Engineer: A lone tyrosine sits among the leucines, alanines and polar loops of this site on cellulose synthase, and the binder is an 85-residue miniprotein.

The target: MKQEDLQTSTTLDYYRQRQTQPGWQDLVGLLIAGISDNAGDEDKRQFLNLVGEQLACRFPQPAAATVGELEDGLNRLWSGFHWGYVRLTPEATALSLRHCATPAGQSEPVWVSGLAAVLEGAYARWLLDQGGQRHVALRWQQDSAGGEMTFRYENSR

The starting binder: MSEEDLSEEVRERVEEILEEAEEDMREVREEAGGAKIFAELSAEGREVGYLVLILGDDLEEARRLGREVKRRLRRYAERIREVLR

Predicted complex (target, then binder):
């Protein structure tokens, strides 16, 4: 592993930590852990998907025709939340959403899966509002290296 | 006509329109130059919708392309809705 890669990872972690909201983020982390302790994985995911949907309903995005338009709206929201930023990449049969610089949490595996489930629901609802369909799946790719989470919107027909 | 007959024949006709739209979008992507296009027309039961997002260096050109692609997909969606009527 190159020394630059290690230094970059450490630098990113430092800035991710400075994006946290002390107190409130800790409370949210404890709530996610409590849900994880008291519900099966699929029930936890479905519940947090609903939380994410409600987040998207509360912060609707105007209709967009370009990646830049949708990214700008979402990233204004994420900047205000201190939740990093998102990049949208059209692919031949899918839309890829890469959420970068996600906020750090205490119990990293539990925090990561919980935050990803919330984002999964939020992004699904925003894409539905833009003209998509509920039957088209939006799925977290179960990645979290470097504070990045990838979601794919793809009709698996 | 019965709901079973309508459902089978209707599903086949809807799939034909979806395939036509997919071919149209493939051609649009080939002609887009440097712009990348997400253009999805989908139907489930009687629900039909489309989602278009354009990534391009020129914002006005990307918006123009997005409106054009949406107009094309809207026509396909209208044809599907007519079949589902």
């Amino acid at each position: 592993m190159k020394q630059e890669d290690l230094q970059t990872s450490t630098t990113l972690d430092y800035y991710r930590q400075r994006q946290t909201q002390p107190g409130w983020q800790d409370l949210v982390g404890l709530l996610i852990a409590g849900i994880s302790d008291n519900a099966g994985d699929e029930d936890k995911r479905q519940f947090l998907n609903l939380v994410g949907e409600q987040l998207a309903c509360r912060f609707p995005q105007p209709a967009a025709a370009t990646v830049g338009e949708l990214e700008d709206g979402l990233n204004r929201l994420w900047s205000g939340f201190h939740w990093g930023y998102v990049r949208l990449t059209p692919e031949a049969t899918a839309l890829s959403l890469r959420h970068c610089a996600t906020p750090a949490g205490q119990s990293e595996p539990v925090w990561v899966s919980g935050l990803a489930a919330v984002l999964e629901g939020a992004y699904a609802r925003w894409l539905l509002d833009q003209g998509g369909q509920r039957h088209v799946a939006l799925r977290w790719q179960q990645d979290s290296a470097g504070g990045e989470m990838t979601f794919r919107y793809e009709n698996s027909r | 006509m019965s709901e079973e007959d309508l459902s089978e024949e209707v599903r086949e006709r809807v799939e034909e329109i979806l395939e036509e739209a997919e071919e149209d979008m493939r051609e649009v992507r080939e002609e887009a130059g440097g712009a990348k296009i997400f253009a999805e027309l989908s139907a489930e039961g009687r629900e039909v919708g489309y989602l278009v997002l354009i990534l391009g260096d020129d914002l006005e050109e990307a918006r123009r392309l997005g409106r054009e692609v949406k107009r094309r997909l809207r026509r396909y969606a209208e044809r599907i809705r007519e079949v589902l009527r």

How do they meet?

Analyst: The structures and binding changes are all computed, not measured. The binder's first strand lies against target P90, L95, Y153 and H135. Its second makes backbone hydrogen bonds with target A65, V67 and G131, and its second helix reaches target T66 and E69.

Engineer: Is E40N/L55D tolerated without loss of affinity?

Analyst: Yes, and predicted affinity rises sharply. Binder E40 only grazes target N155, whereas the shorter, neutral N40 hydrogen-bonds to it. D55 keeps the leucine's contacts with target V67 and P90, while binder K70 loses its bond to target A64. The amide pairing may help, though neither swap is isolated. Both carry forward.

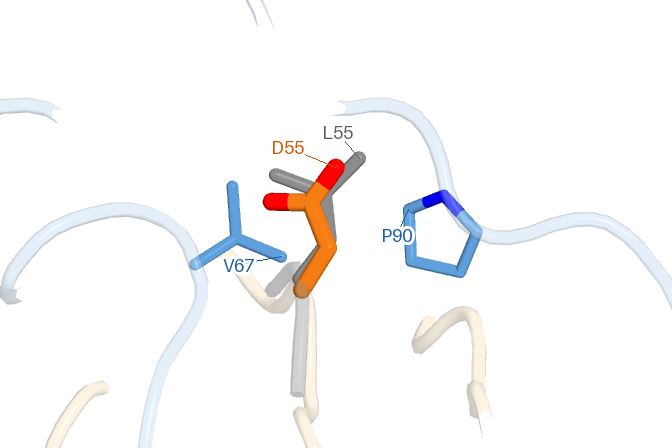
L55D beside target V67 and P90, with the old side chain gray, the new one orange and target residues blue. Here and below, any dashes link polar atoms that lie close in one sampled model; some don't hold up in repeat predictions, and the text doesn't count them.

Engineer: Which direction does binding move with E22V/K36Q?

Analyst: Steeply downward, in the prediction. Binder E22 hardly reaches target R157, but K36 rests on target P90, and glutamine shortens it and removes its charge. No reliable pose emerges, so the cause is unclear.

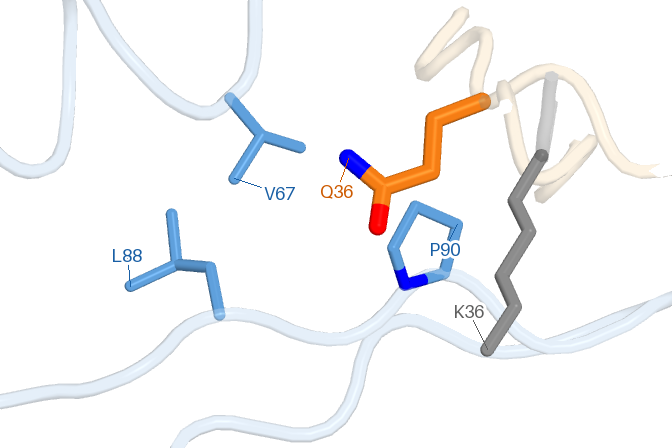
K36Q superimposed on the earlier pose, near target V67, L88 and P90.

Engineer: What's V48L/L53F likely to do to binding?

Analyst: Likely diminish it greatly. Binder position 48 skims target Q133 either way. L53 touches target L95, and F53 adds A64, L70, L127 and Q130, but the binder's N40 bond and L59 packing disappear. The ring may fit only by shifting its neighbours.

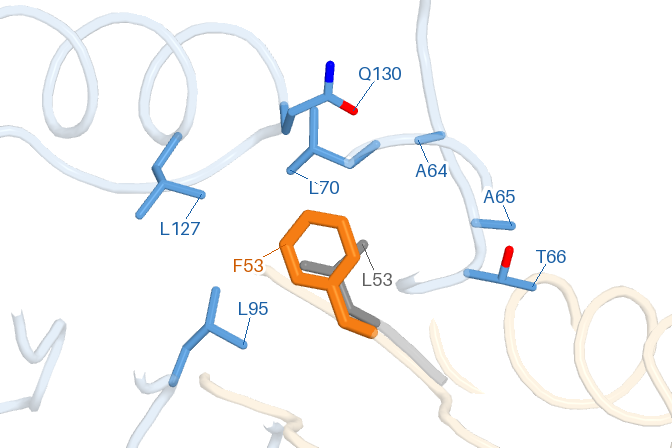
L53F among target A64, L70, L95, L127 and Q130.

Engineer: How does K36I/G49R compare with the best design so far?

Analyst: It probably falls far short, and has no dependable pose. A branched hydrocarbon replaces the lysine on target P90, and a long cation replaces a glycine just brushing target Q133. Either could disturb the fit.

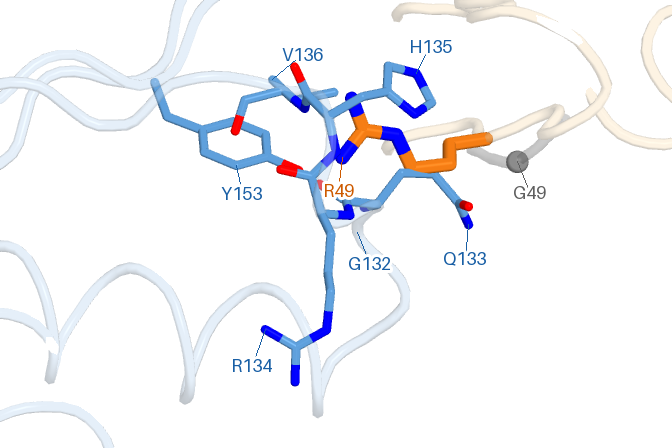
G49R overlaid on the earlier pose, near target Q133, R134 and H135.

Engineer: Following K36W/S42Q, how does the binder compare?

Analyst: It is predicted to bind much worse. Binder S42 touches and hydrogen-bonds to target H135, a spacing that glutamine may overshoot, while tryptophan adds bulk by target P90. The placement is too uncertain to separate them.

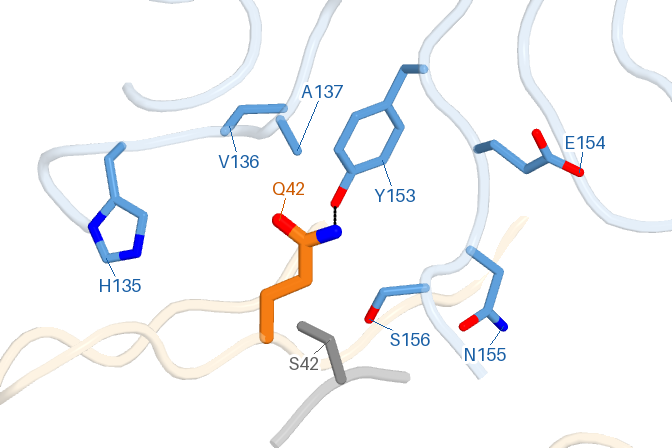
S42Q near target H135, V136 and N155.

Engineer: Is N40F/G49S tolerated?

Analyst: No, much of the predicted affinity is lost, and the pose is uncertain. Phenylalanine cannot reproduce binder N40's side-chain bond to target N155, a plausible cost, though serine also adds a side chain near target Q133.

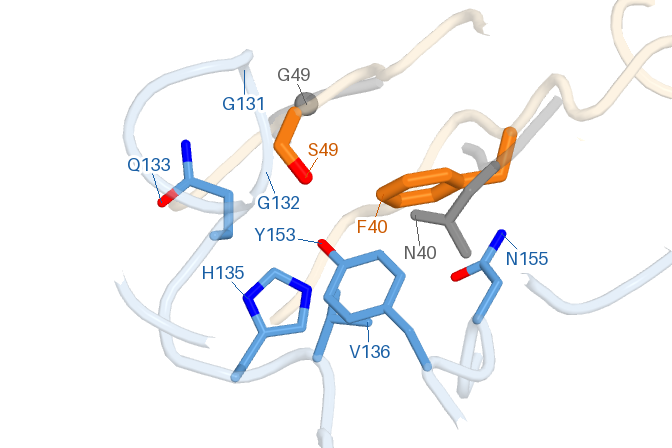
N40F/G49S near target Q133, H135, Y153 and N155.

Engineer: Which way does binding go with L53D/I54Y?

Analyst: Far downward in the model, with no settled pose. Aspartate puts charge where leucine meets the hydrophobic target L95. Tyrosine replaces a strand-favoring isoleucine whose backbone pairs with target A65 and V67. Both could unsettle this edge.

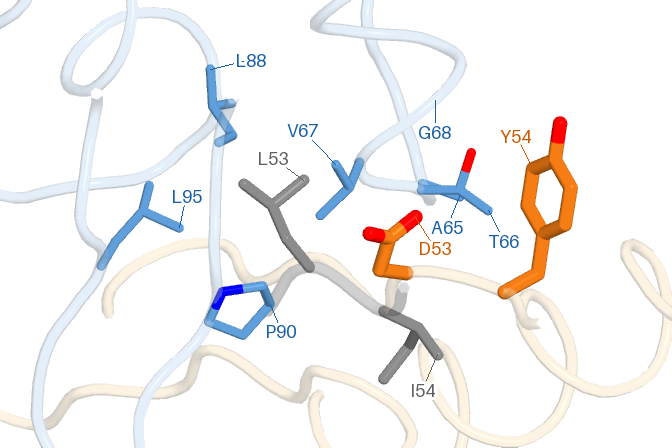
L53D/I54Y placed on the earlier pose, near target A65, V67 and L95.

Engineer: What should we expect from V48Q/L51S?

Analyst: Likely much weaker binding, with no trustworthy pose. Binder V48 is marginal to the interface, but L51 nestles against target L127, Q130, G132 and Y153. A small, polar serine would presumably leave that hollow underfilled.

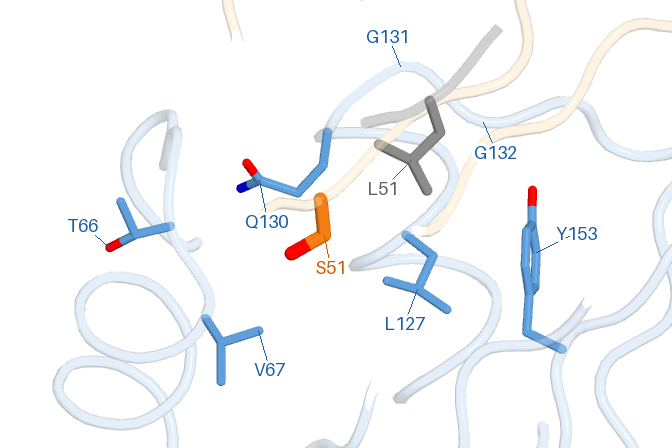
L51S superimposed on the earlier pose, near target L127, Q130 and Y153.

Engineer: Evaluate Y50F/G66A against the best design so far.

Analyst: It probably outperforms it. Binder Y50 has only a faint contact with target G131, while F50 makes a backbone hydrogen bond there. Binder A66 reaches target A65, which glycine doesn't steadily do, and may also stiffen its helix. Binder F38 gains target T93 and N40 gains Y153, though K36 leaves P90. Both swaps stay.

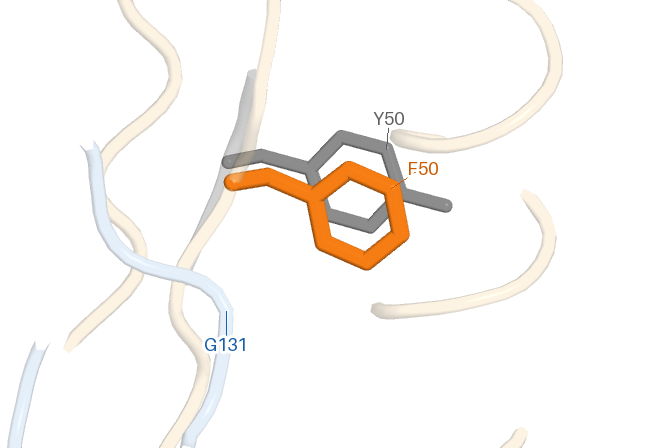
Y50F beside target G131.

Engineer: After E44D/L59S, where does the binder stand?

Analyst: Its predicted binding is much weaker. D44 still touches target H135, but S59 gives up the leucine's contact with target T66. Binder K70 regains target A64, yet N40, L41 and S42 lose contacts with target Y153, N155 and H135, respectively. The shorter acid may draw the first strand out of position.

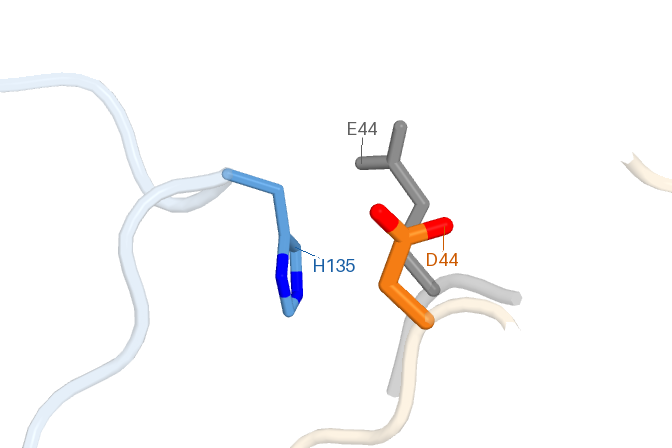
E44D beside target H135.

Engineer: Does affinity survive F38Q/G49N?

Analyst: No, the model shows a large loss and no convincing pose. Binder F38 spans target P90, T93, A94, L95 and Y153, a largely nonpolar surface that glutamine probably covers poorly. Binder G49, near target G131 and Q133, changes too, so it may share the cost.

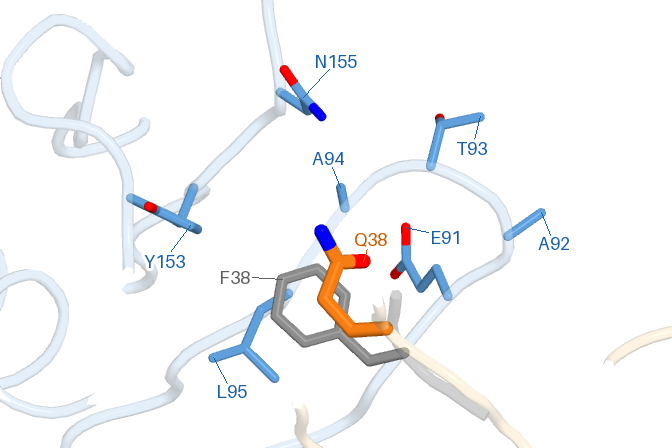
F38Q near target T93, A94, L95 and Y153.

Engineer: Where does binding move with L59Q/R63Y?

Analyst: Upward, by prediction. Binder R63 forms a salt bridge with target E69. Y63 hydrogen-bonds to that glutamate and also lies against target A65 and T66, perhaps making up for Q59 letting go of T66. Binder K36 returns to target P90, while N40 leaves Y153. The pair carries forward.

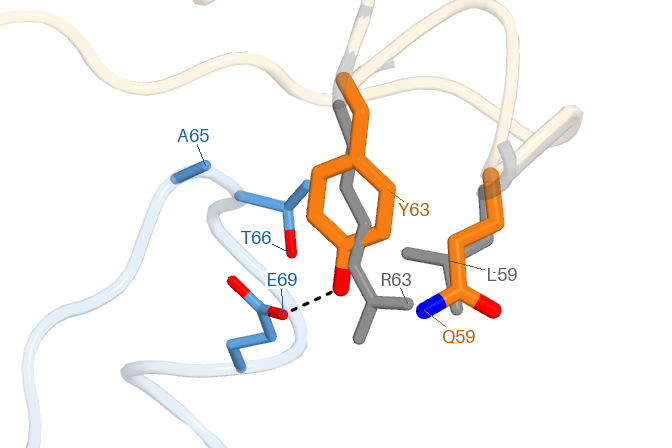
L59Q/R63Y beside target A65, T66 and E69.

Engineer: What's the likely effect of F50A/L53F?

Analyst: Likely a severe weakening. A50 bonds to target G131 through its backbone, where F50 now only grazes it. F53 trades the leucine's contacts with target A64 and T66 for L70, L95, L127 and Q130. Binder A39 and N40 lose hydrogen bonds to target A92, T93 and N155. Both F53 variants lose the N155 bond, suggesting the ring displaces the first strand.

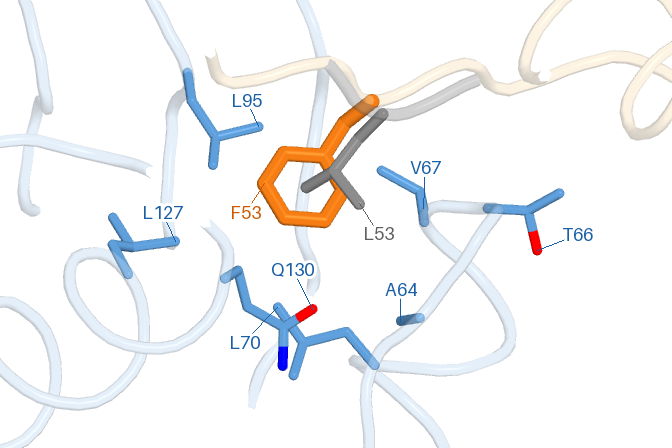
L53F among target T66, L70, L95, L127 and Q130.

Engineer: How does I37L/F38L measure up?

Analyst: It probably underperforms by a wide margin. Binder position 37 stays peripheral. L38 keeps target T93, A94 and L95 but misses P90 and Y153, so hydrophobicity without the ring's reach seems insufficient. Binder K36, L41 and L51 also lose contacts.

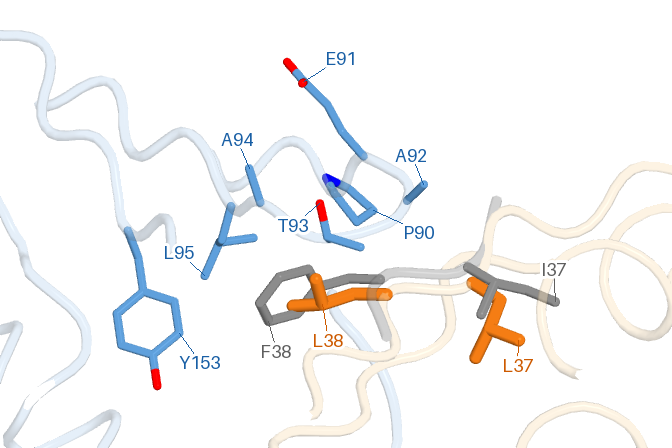
I37L/F38L near target P90, A94, L95 and Y153.

Engineer: Following E44P/K70M, how does it bind?

Analyst: Far worse, according to the prediction. P44 keeps target H135 and adds Q133, M70 settles on target A65 where lysine skims A64, and binder L53 gains target L70 and L95. However, binder A39, N40 and L41 lose hydrogen bonds to target A92, T93 and N155. Proline's rigid backbone may distort their strand.

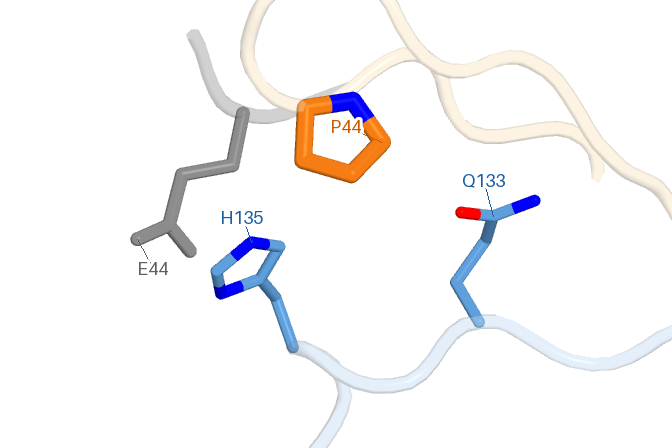
E44P beside target Q133 and H135.

Engineer: Is K36W/E44S tolerated?

Analyst: No, predicted affinity drops sharply. W36 keeps target P90, adds E91 and A92, and hydrogen-bonds to E91's backbone. S44, like the glutamate, touches target H135. These contacts don't explain the loss.

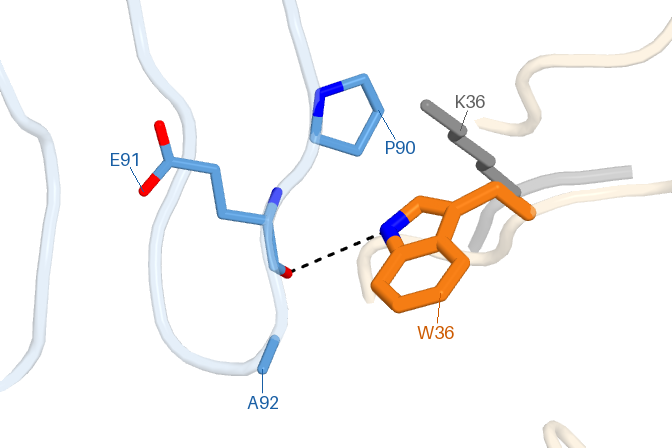
K36W beside target P90, E91 and A92.

Engineer: Which direction does binding take with A39N/L51I?

Analyst: Upward, as modelled. N39 keeps the alanine's backbone bond to target A92. I51 keeps target L127, Q130, G131 and G132 but releases Y153, which binder N40 now touches. Binder F50 regains its bond to target G131, while L41 loses its bond to N155. Isoleucine's preference for strands may help, though neither swap is tested alone. Both are kept.

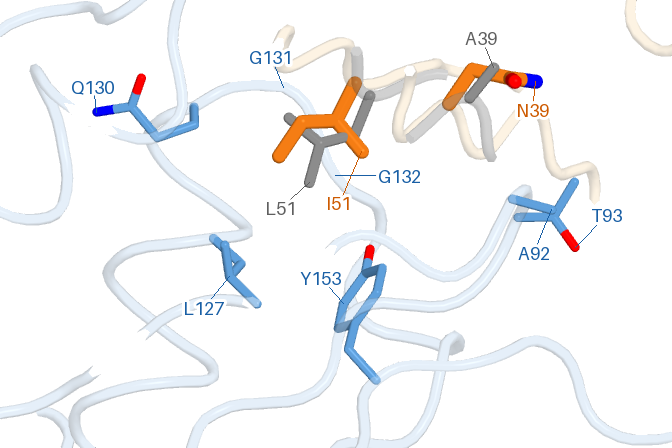
A39N/L51I near target A92, L127, Q130 and Y153.

Engineer: Which design is best overall?

Analyst: That one, carrying A39N/E40N/Y50F/L51I/L55D/L59Q/R63Y/G66A. It has a confidently modelled interface and far better predicted binding than the start.

Its sequence: MSEEDLSEEVRERVEEILEEAEEDMREVREEAGGAKIFNNLSAEGREVGFIVLIDGDDQEEAYRLAREVKRRLRRYAERIREVLR

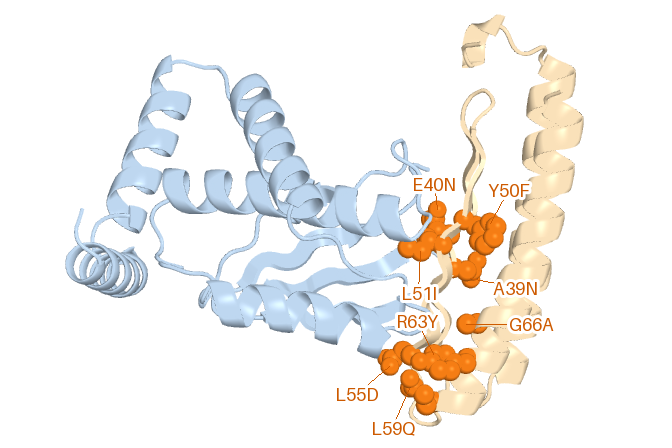
The whole final complex, with the target pale blue, the binder pale orange and side chains changed from the start as orange spheres.

Engineer: So what does this target want?

Analyst: The predictions favor two binder strands anchored by backbone hydrogen bonds, from position 39 to target A92, 50 to G131, and 54 to A65 and V67. On that frame they favor an aromatic ring at binder 38 spanning target P90 to Y153, and medium aliphatic side chains at 51 and 53. They also favor a small amide at binder 40 for target N155, serine at 42 and glutamate at 44 beside target H135, and tyrosine at 63 against target T66 and E69.

They disfavor shrinking binder F38, putting polar groups at 51 or 53, or enlarging 53 to phenylalanine. Every variant replacing binder K36, E44 or G49 also fares badly. Swaps come in pairs, so these preferences are inferences, but extra packing repeatedly goes unrewarded in the model when the first strand loses hydrogen bonds.